# Varying a nanobody against a Saprospiraceae translation initiation factor

The target is a translation initiation factor from Saprospiraceae, possibly a single domain of it.

Target sequence: MEPYVPDPAELKHEKRDEKDLLTPQAKAQMKLYVSRDKKHRGGKQVTLIEGHIGPEKASIELLSKLKSMCSAGGSFKDGELIIQGDHVRKVMDYLIKSGYKQTKQKGG

Starting nanobody, numbered sequentially along the chain: DVQLVESGGGVVQPGGSLRLSCVASGYTSSLAYVGWYRQAPGKEREKVAHIVLESLIKYADSAKGRFTISRDESKNTVYLQMNSLRPEDTAAYYCRALPYGTYKFYWGQGTLVTVSS

Predicted starting complex, target first:
């Protein structure tokens, strides 16, 4: 039995379906949580963003904007965006302004 | 890994109804995107309907007024109610989903719907 090989029409569906998660309406329904985390970082604080749904590329683009705004390093792993340092307020404000209107602070 | 299993296909006469089900299993609690697609012999696979997040529903023109997509989150199941079926609705029907906590869309195996006299 041959392995599944997607045809060009299936790749077209992938891009269209990804776009449906990037609309203003989808952003407004998306529930993001912003928190501080220092236990796993040798005592150094990070700002953690959870709940971003969409193609991985979209999460990486958001991370890039957050890193630039905070003038900080960061990474994306396992569906989580991580910004080095305590930037909870800046990140909260930016996310809400960008259309993620259900963003909430978690843990403090 | 996530698995999607469709059921509910069969042979019906024109004007009949079928209800398709798609059960999601694996380490997922719910689906951020669910959609129904179909592929008739010799044709490209086409979207029939989708739900994005909680309530953003869209239908293809060919499905409006006849088909209803819905879900039951307690059963991790997505439905496609198909009414007023026509011979041109004959196709393999597939569910497609993006579960929360993943970044990969998954396809089900398909369920066959045949509409003929």
């Amino acid at each position: 039995m041959e392995p599944y090989v997607p045809d060009p029409a299936e790749l077209k569906h992938e891009k269209r379906d990804e776009k449906d998660l990037l609309t203003p309406q989808a952003k407004a329904q998306m529930k993001l949580y912003v928190s501080r985390d220092k236990k796993h970082r040798g005592g150094k604080q990070v700002t953690l963003i959870e709940g971003h749904i969409g193609p991985e590329k979209a999460s990486i683009e958001l991370l890039s904007k957050l890193k630039s705004m905070c003038s900080a390093g960061g990474s994306f792993k396992d569906g989580e965006l991580i910004i080095q340092g305590d930037h909870v307020r800046k990140v909260m404000d930016y996310l809400i302004k960008s259309g993620y209107k259900q963003t909430k602070q978690k843990g403090g | 890994d996530v698995q999607l299993v469709e059921s509910g296909g069969g042979v019906v006469q024109p004007g009949g109804s079928l209800r398709l089900s798609c059960v999601a299993s694996g380490y997922t609690s719910s689906l951020a995107y669910v959609g129904w697609y179909r592929q008739a012999p010799g044709k490209e696979r086409e979207k029939v309907a989708h739900i994005v997040l909680e309530s953003l529903i869209k239908y293809a023109d060919s499905a409006k007024g006849r088909f209803t997509i819905s879900r039951d989150e307690s059963k991790n199941t997505v439905y496609l109610q198909m009414n007023s079926l026509r011979p041109e609705d004959t196709a393999a029907y597939y569910c497609r989903a993006l579960p929360y906590g993943t970044y990969k869309f998954y396809w089900g195996q398909g369920t066959l719907v045949t509409v003929s006299s």

All structures and binding outcomes here were predicted computationally, and none was measured in an experiment.

## 1. Y103L

The binder's Tyr103, in CDR3, hydrogen-bonded to the backbone of target His52 and lay against Gly54, Glu56, Phe76 and Gly79. Replacing it with leucine was predicted to be harmless, though no improvement, so the starting design remained the parent sequence. Leucine retained only the packing on target Glu56 and Phe76, while binder Trp107 reached target Glu10. The tyrosine's hydrogen bond seemed dispensable.

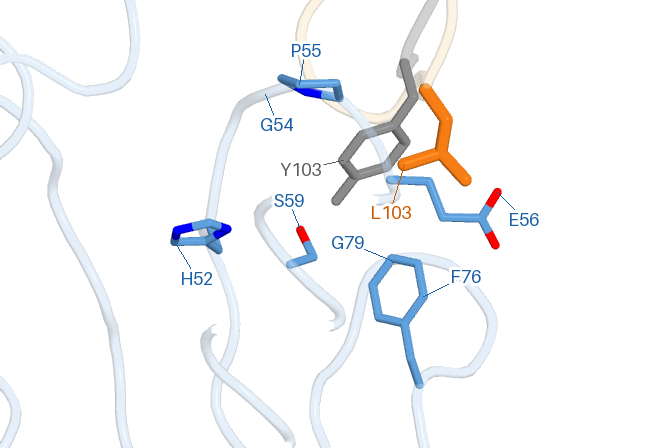
Y103L near target His52, Glu56 and Phe76, with the old side chain gray, the new one orange and target residues blue. Only one of the repeated predictions is pictured each time, with dashes for its possible hydrogen bonds; the text follows the consensus of the predictions, so the two can differ.

## 2. L98V/F105H

In CDR3, Leu98 grazed target Leu21 and Ile53, and Phe105 rested on target Asp17 and Glu18. Predicted affinity decreased, and the variant was dropped. It could not be placed reliably on the target. Both changes reduced hydrophobic surface, and either could have been responsible.

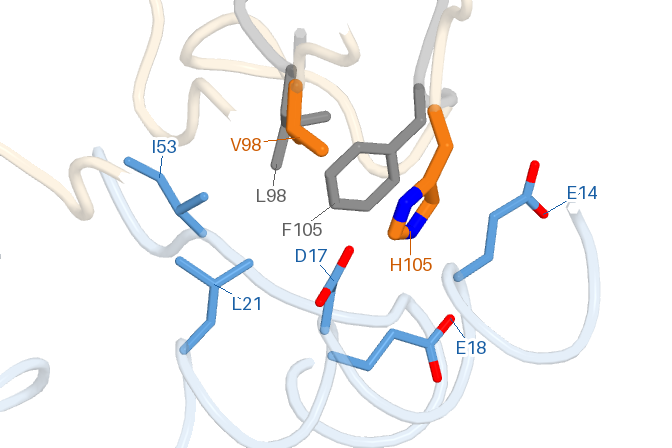
L98V/F105H with target Asp17, Glu18, Leu21 and Ile53.

## 3. Y103N

Small, polar asparagine replaced the binder's Tyr103, which spanned target His52, Gly54, Glu56, Phe76 and Gly79. Predicted affinity held steady, and the parent sequence stayed. Asparagine only brushed target Gly54 and Phe76, again suggesting that the ring contributed little.

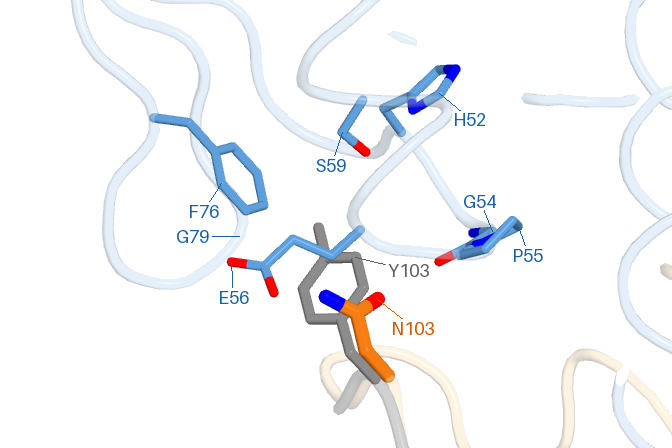
Y103N beside target Gly54 and Phe76.

## 4. A32R/Y103S

Ala32, in CDR1, sat against target Ile53, while binder Tyr103 covered the patch around target Phe76. This pair was expected to hurt badly and was discarded. No dependable binding mode emerged. Since position 103 had tolerated smaller residues, crowding by the long, charged Arg32 was the likelier cause.

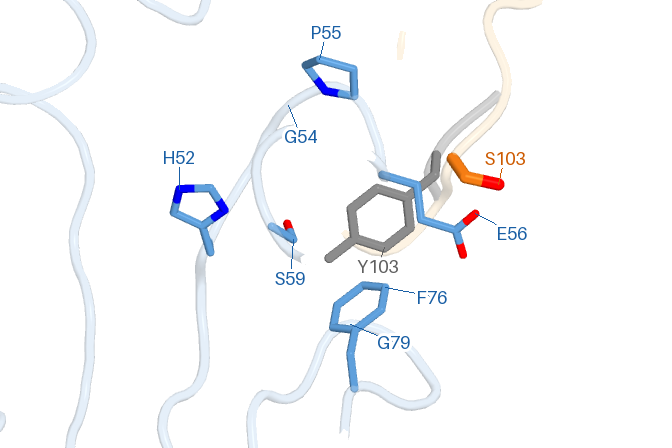
Y103S laid onto the parent's pose, near target His52, Glu56 and Phe76.

## 5. A32L/Y103I

Branched hydrophobic residues replaced the same binder pair, Ala32 at target Ile53 and Tyr103 near target Phe76. The variant was a far poorer predicted binder and was set aside. Its position on the target was uncertain. Limited room at binder position 32 would explain both this result and the previous one, though neither isolated that change.

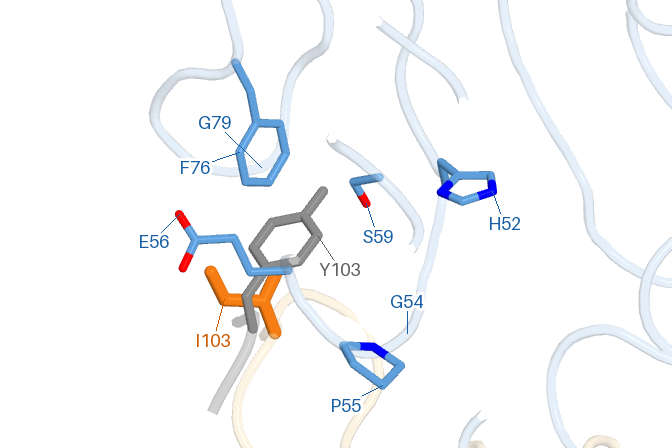
Y103I with target His52, Glu56 and Phe76.

## 6. Y33W

Tyr33, in CDR1, packed against target Asp17 and hydrogen-bonded to it. Tryptophan increased predicted affinity, and this variant became the parent sequence. The larger ring covered both Asp17 and Asp20 on the target helix, and its hydrogen bond went to Asp20. Binder Val52 and Leu53 also met target Leu21. The indole probably helped by burying more surface while still offering a donor to an acidic side chain.

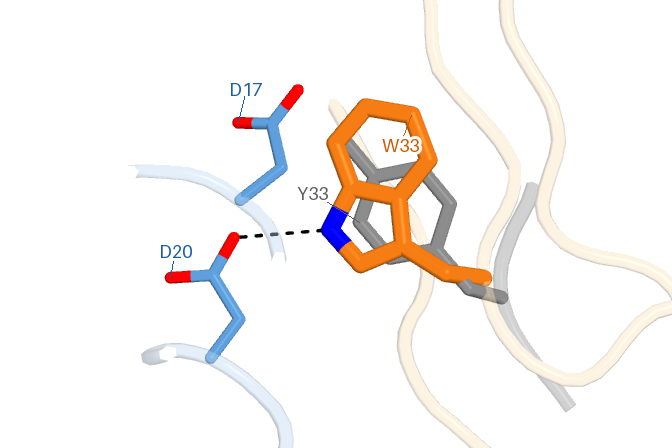
Y33W with target Asp17 and Asp20.

## 7. L98F/Y103K

The binder's Leu98 made only glancing contact with target Leu21, and Tyr103 now lay on target Pro55, Glu56 and Phe76. Together the changes were expected to enhance affinity, and both were carried forward.

Phe98 packed against target Leu21, Ile53 and Gly54. Lys103 hydrogen-bonded to target Ser59 and the backbone of His52 and Gly54. Binder Val52 and Leu53 left target Leu21, and binder Lys47 was no longer close to the like-charged target Arg16. Fuller hydrophobic packing, the new hydrogen bonds or both may have produced the gain.

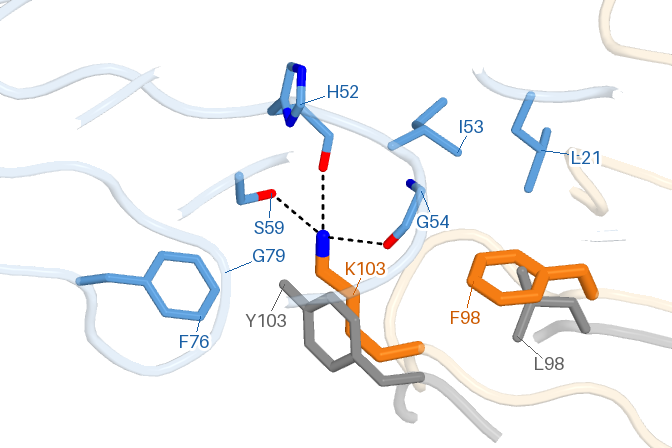
L98F/Y103K with target Leu21, His52, Ile53, Gly54 and Ser59.

## 8. S55G/F98D

Ser55, in CDR2, hydrogen-bonded to target Gln29, and binder Phe98 covered target Leu21, Ile53 and Gly54. Predicted affinity fell sharply, so neither change was kept. No trustworthy complex was obtained. Aspartate would put a charge against a nonpolar patch, while glycine would remove a hydroxyl and could loosen the loop.

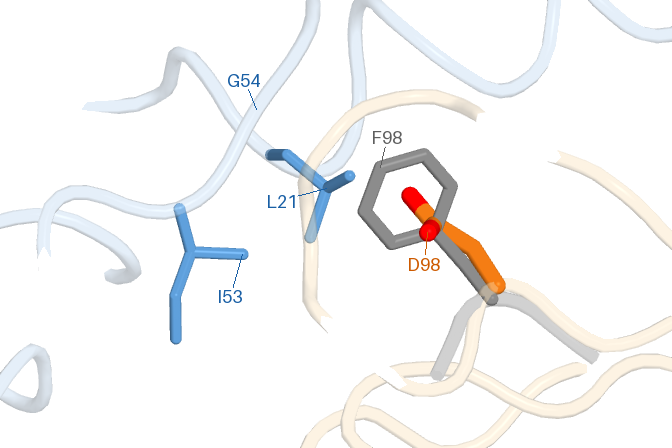
F98D laid onto the parent's pose, by target Leu21, Ile53 and Gly54.

## 9. A32V/Y100R

Both Ala32 in CDR1 and Tyr100 in CDR3 touched target Ile53. The changes were predicted to be harmless but brought no gain, leaving the parent sequence as it was. Both new residues still packed on Ile53. Binder Trp33 reached target Leu21, while binder Glu54 and Lys103 lost hydrogen bonds to target Gln29 and Ser59, respectively. Position 32 apparently had room for valine, and position 100 did not need a ring.

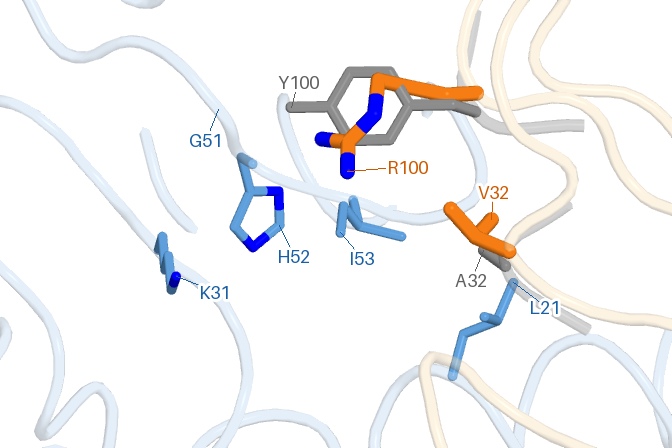
A32V/Y100R around target Ile53.

## 10. F105Y

The binder's Phe105 lay along target Glu14, Asp17 and Glu18. Adding a hydroxyl was expected to reduce affinity greatly, and phenylalanine was retained. Tyrosine hydrogen-bonded to the backbone of target Asp17 but lost the packing on Glu14. At target His13, binder Arg45 gained a backbone hydrogen bond and Trp107 lost contact. Burying the hydroxyl may have been costly, but these contacts hardly explained so large a drop.

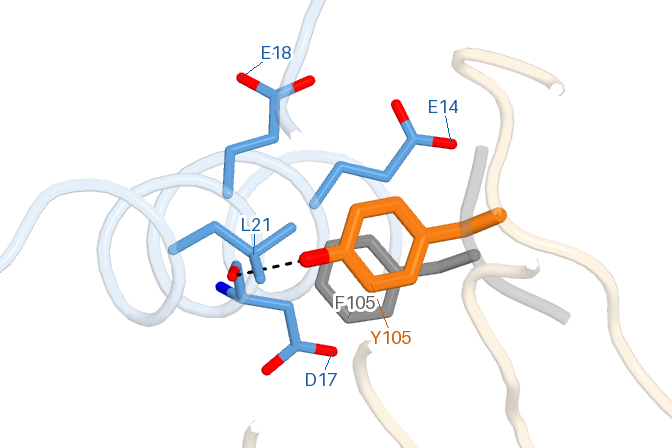
F105Y against target Glu14, Asp17 and Glu18.

## 11. R96K/Y100E

In CDR3, Arg96 formed a salt bridge with target Asp17, and Tyr100 leaned on target Ile53. The variant was a better predicted binder and became the parent sequence. Lys96 preserved the bridge, and Glu100 still touched Ile53. Framework Arg45 gained a salt bridge to target Glu10 and a backbone hydrogen bond to His13, which binder Trp107 no longer touched. A small shift along the target helix may have helped, but neither change could be credited alone.

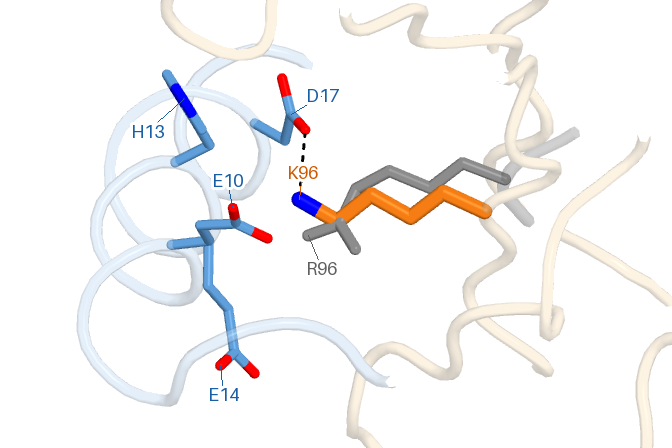
R96K with target Glu10, His13, Glu14 and Asp17.

## 12. L53F

Leu53, in CDR2, packed on target Ala26 and Gln29. Phenylalanine left predicted affinity about the same and was not adopted. It additionally reached target Met30 and Ile53. However, binder His50 lost its hydrogen bond to target Asp20, and binder Glu54 lost its links to target Gln29 and Lys31. The extra packing and lost polar contacts plausibly cancelled out.

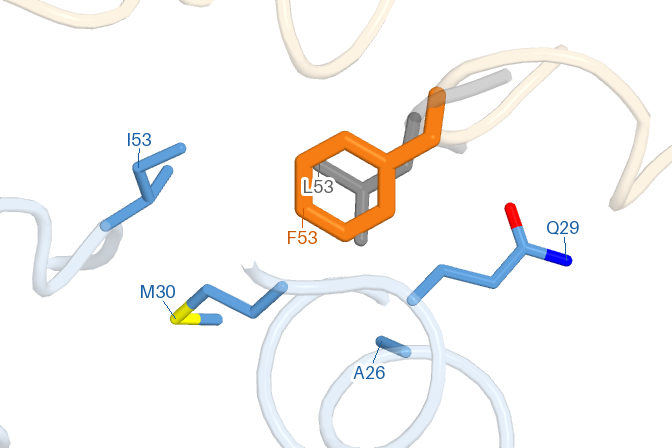
L53F among target Ala26, Gln29, Met30 and Ile53.

## 13. E54Y/F98N

Glu54, in CDR2, made a backbone hydrogen bond with target Gln29 and a salt bridge with Lys31. Binder Phe98 rested on target Leu21 and Gly54. The pair was predicted to be very harmful and was rejected. No convincing arrangement of the complex was found. Losing the charge pair, the hydrophobic ring or both could account for this.

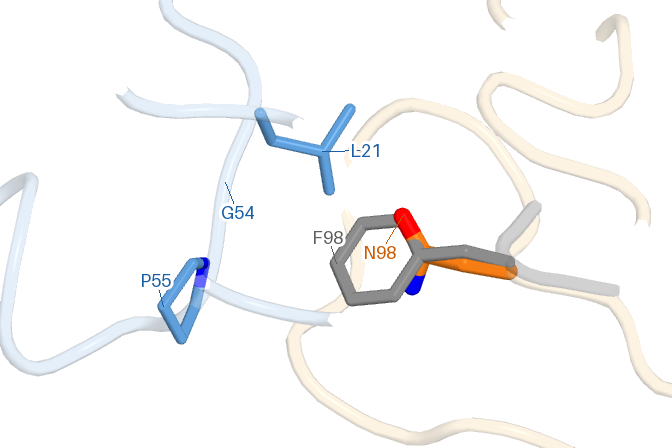
F98N laid onto the parent's pose, near target Leu21, Gly54 and Pro55.

## 14. F98Y/K103Q

Binder Phe98 touched target Leu21 and Gly54. Binder Lys103 hydrogen-bonded to target His52, Gly54 and Ser59 and packed on Glu56 and Phe76. Predicted affinity was essentially unchanged, so the parent sequence stood. Tyr98 kept the ring's packing and added a hydrogen bond to the backbone of target Gly54, while Gln103 touched only Glu56. Binder Ser55 gained a backbone hydrogen bond to target Gln29. Either the new bonds compensated, or the lysine's contacts mattered little.

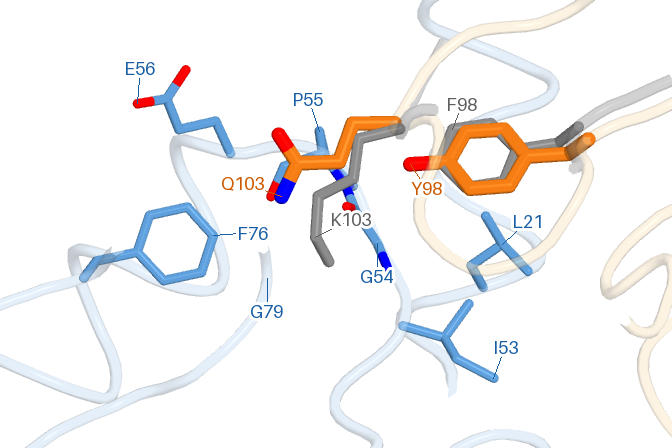
F98Y/K103Q with target Leu21, Gly54, Glu56 and Phe76.

## 15. S55W/K96R

The binder's Ser55 hydrogen-bonded to target Gln29, and Lys96 paired with target Asp17. These changes were expected to hurt and were not kept. Trp55 merely packed on Gln29, while Arg96 maintained the salt bridge. Binder Arg45, His50 and Glu54 lost their polar links to target Glu10, Asp20 and Gln29, respectively. Either larger side chain might have nudged the binder out of place.

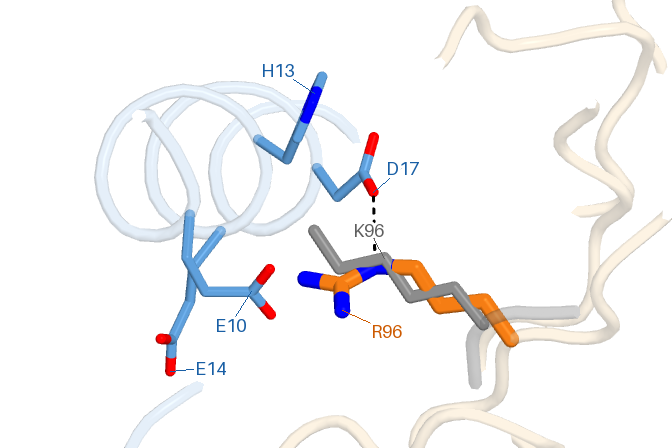
K96R with target Glu10, His13, Glu14 and Asp17.

## 16. A32Q/F98H

Binder Ala32 abutted target Ile53, and Phe98 covered target Leu21 and Gly54. Predicted affinity decreased steeply, and the parent sequence was retained. The binding geometry remained unresolved. Glutamine may have been too large for position 32, or histidine too small and polar for position 98.

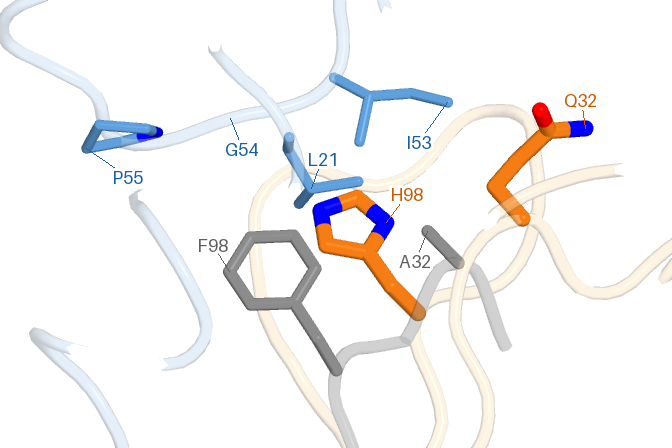
A32Q/F98H near target Leu21, Ile53 and Gly54.

## 17. L56Y/F105H

Leu56, in CDR2, nestled against target Gln25, Ala26 and Gln29, and binder Phe105 lay on target Glu14, Asp17 and Glu18. The variant was a much poorer predicted binder and was dropped.

Tyr56 touched only target Gln25. His105 hydrogen-bonded to target Glu18 and the Glu14 backbone but left Asp17, and binder Trp107 also bonded to Glu14. Binder His50 lost its bond to target Asp20, and Lys103 lost contact with target His52 and Phe76. The new hydrogen bonds apparently could not offset these losses.

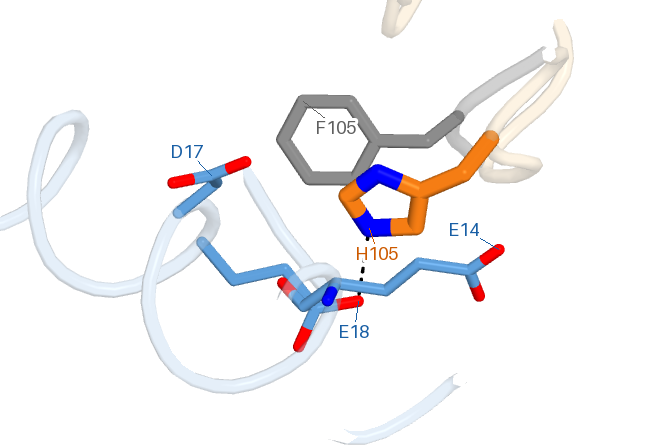
F105H against target Glu14, Asp17 and Glu18.

## The final design

Variant 11, carrying Y33W/R96K/L98F/Y100E/Y103K, was the best overall. It was a far better predicted binder than the starting design, although its modelled interface was only moderately confident.

Final sequence: DVQLVESGGGVVQPGGSLRLSCVASGYTSSLAWVGWYRQAPGKEREKVAHIVLESLIKYADSAKGRFTISRDESKNTVYLQMNSLRPEDTAAYYCKAFPEGTKKFYWGQGTLVTVSS

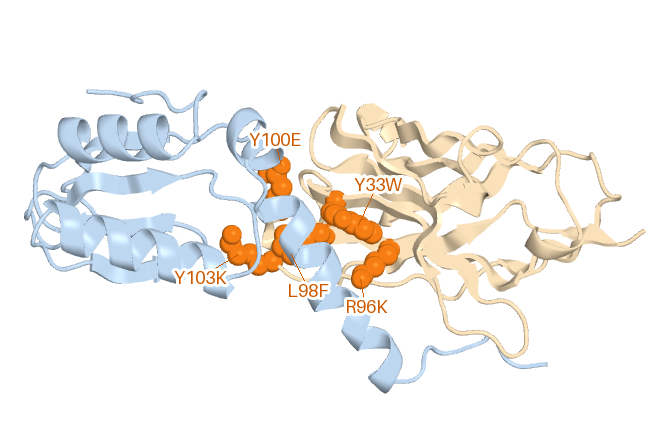
The final complex, with the target pale blue, the binder pale orange and side chains that differ from the start as orange spheres.

## What the predictions favor for this target

The interface centred on the target's acidic helical stretch from Glu10 to Asp20. The predictions favored meeting it with positive charges at binder positions 45, 47 and 96 and hydrogen-bonding side chains at 33, 37 and 50. Of these, only 33 and 96 were varied, and Trp33 was the only change predicted to help on its own. Phe105 was preferred against the same helix, as every variant with tyrosine or histidine there had lower predicted affinity.

Near target Leu21, Ile53 and Gly54, the predictions favored phenylalanine or tyrosine at binder position 98 and alanine or valine at 32. Valine, aspartate, asparagine or histidine at 98, and arginine, leucine or glutamine at 32, appear best avoided, though each was tested alongside another change. Positions 100 and 103 accepted varied side chains.

Around target Gln25 to Lys31, the predictions supported keeping CDR2's Glu54, Ser55 and Leu56, with leucine or phenylalanine at 53. Throughout, an added hydrogen bond or a larger ring did not by itself ensure higher predicted affinity, especially when existing contacts were lost.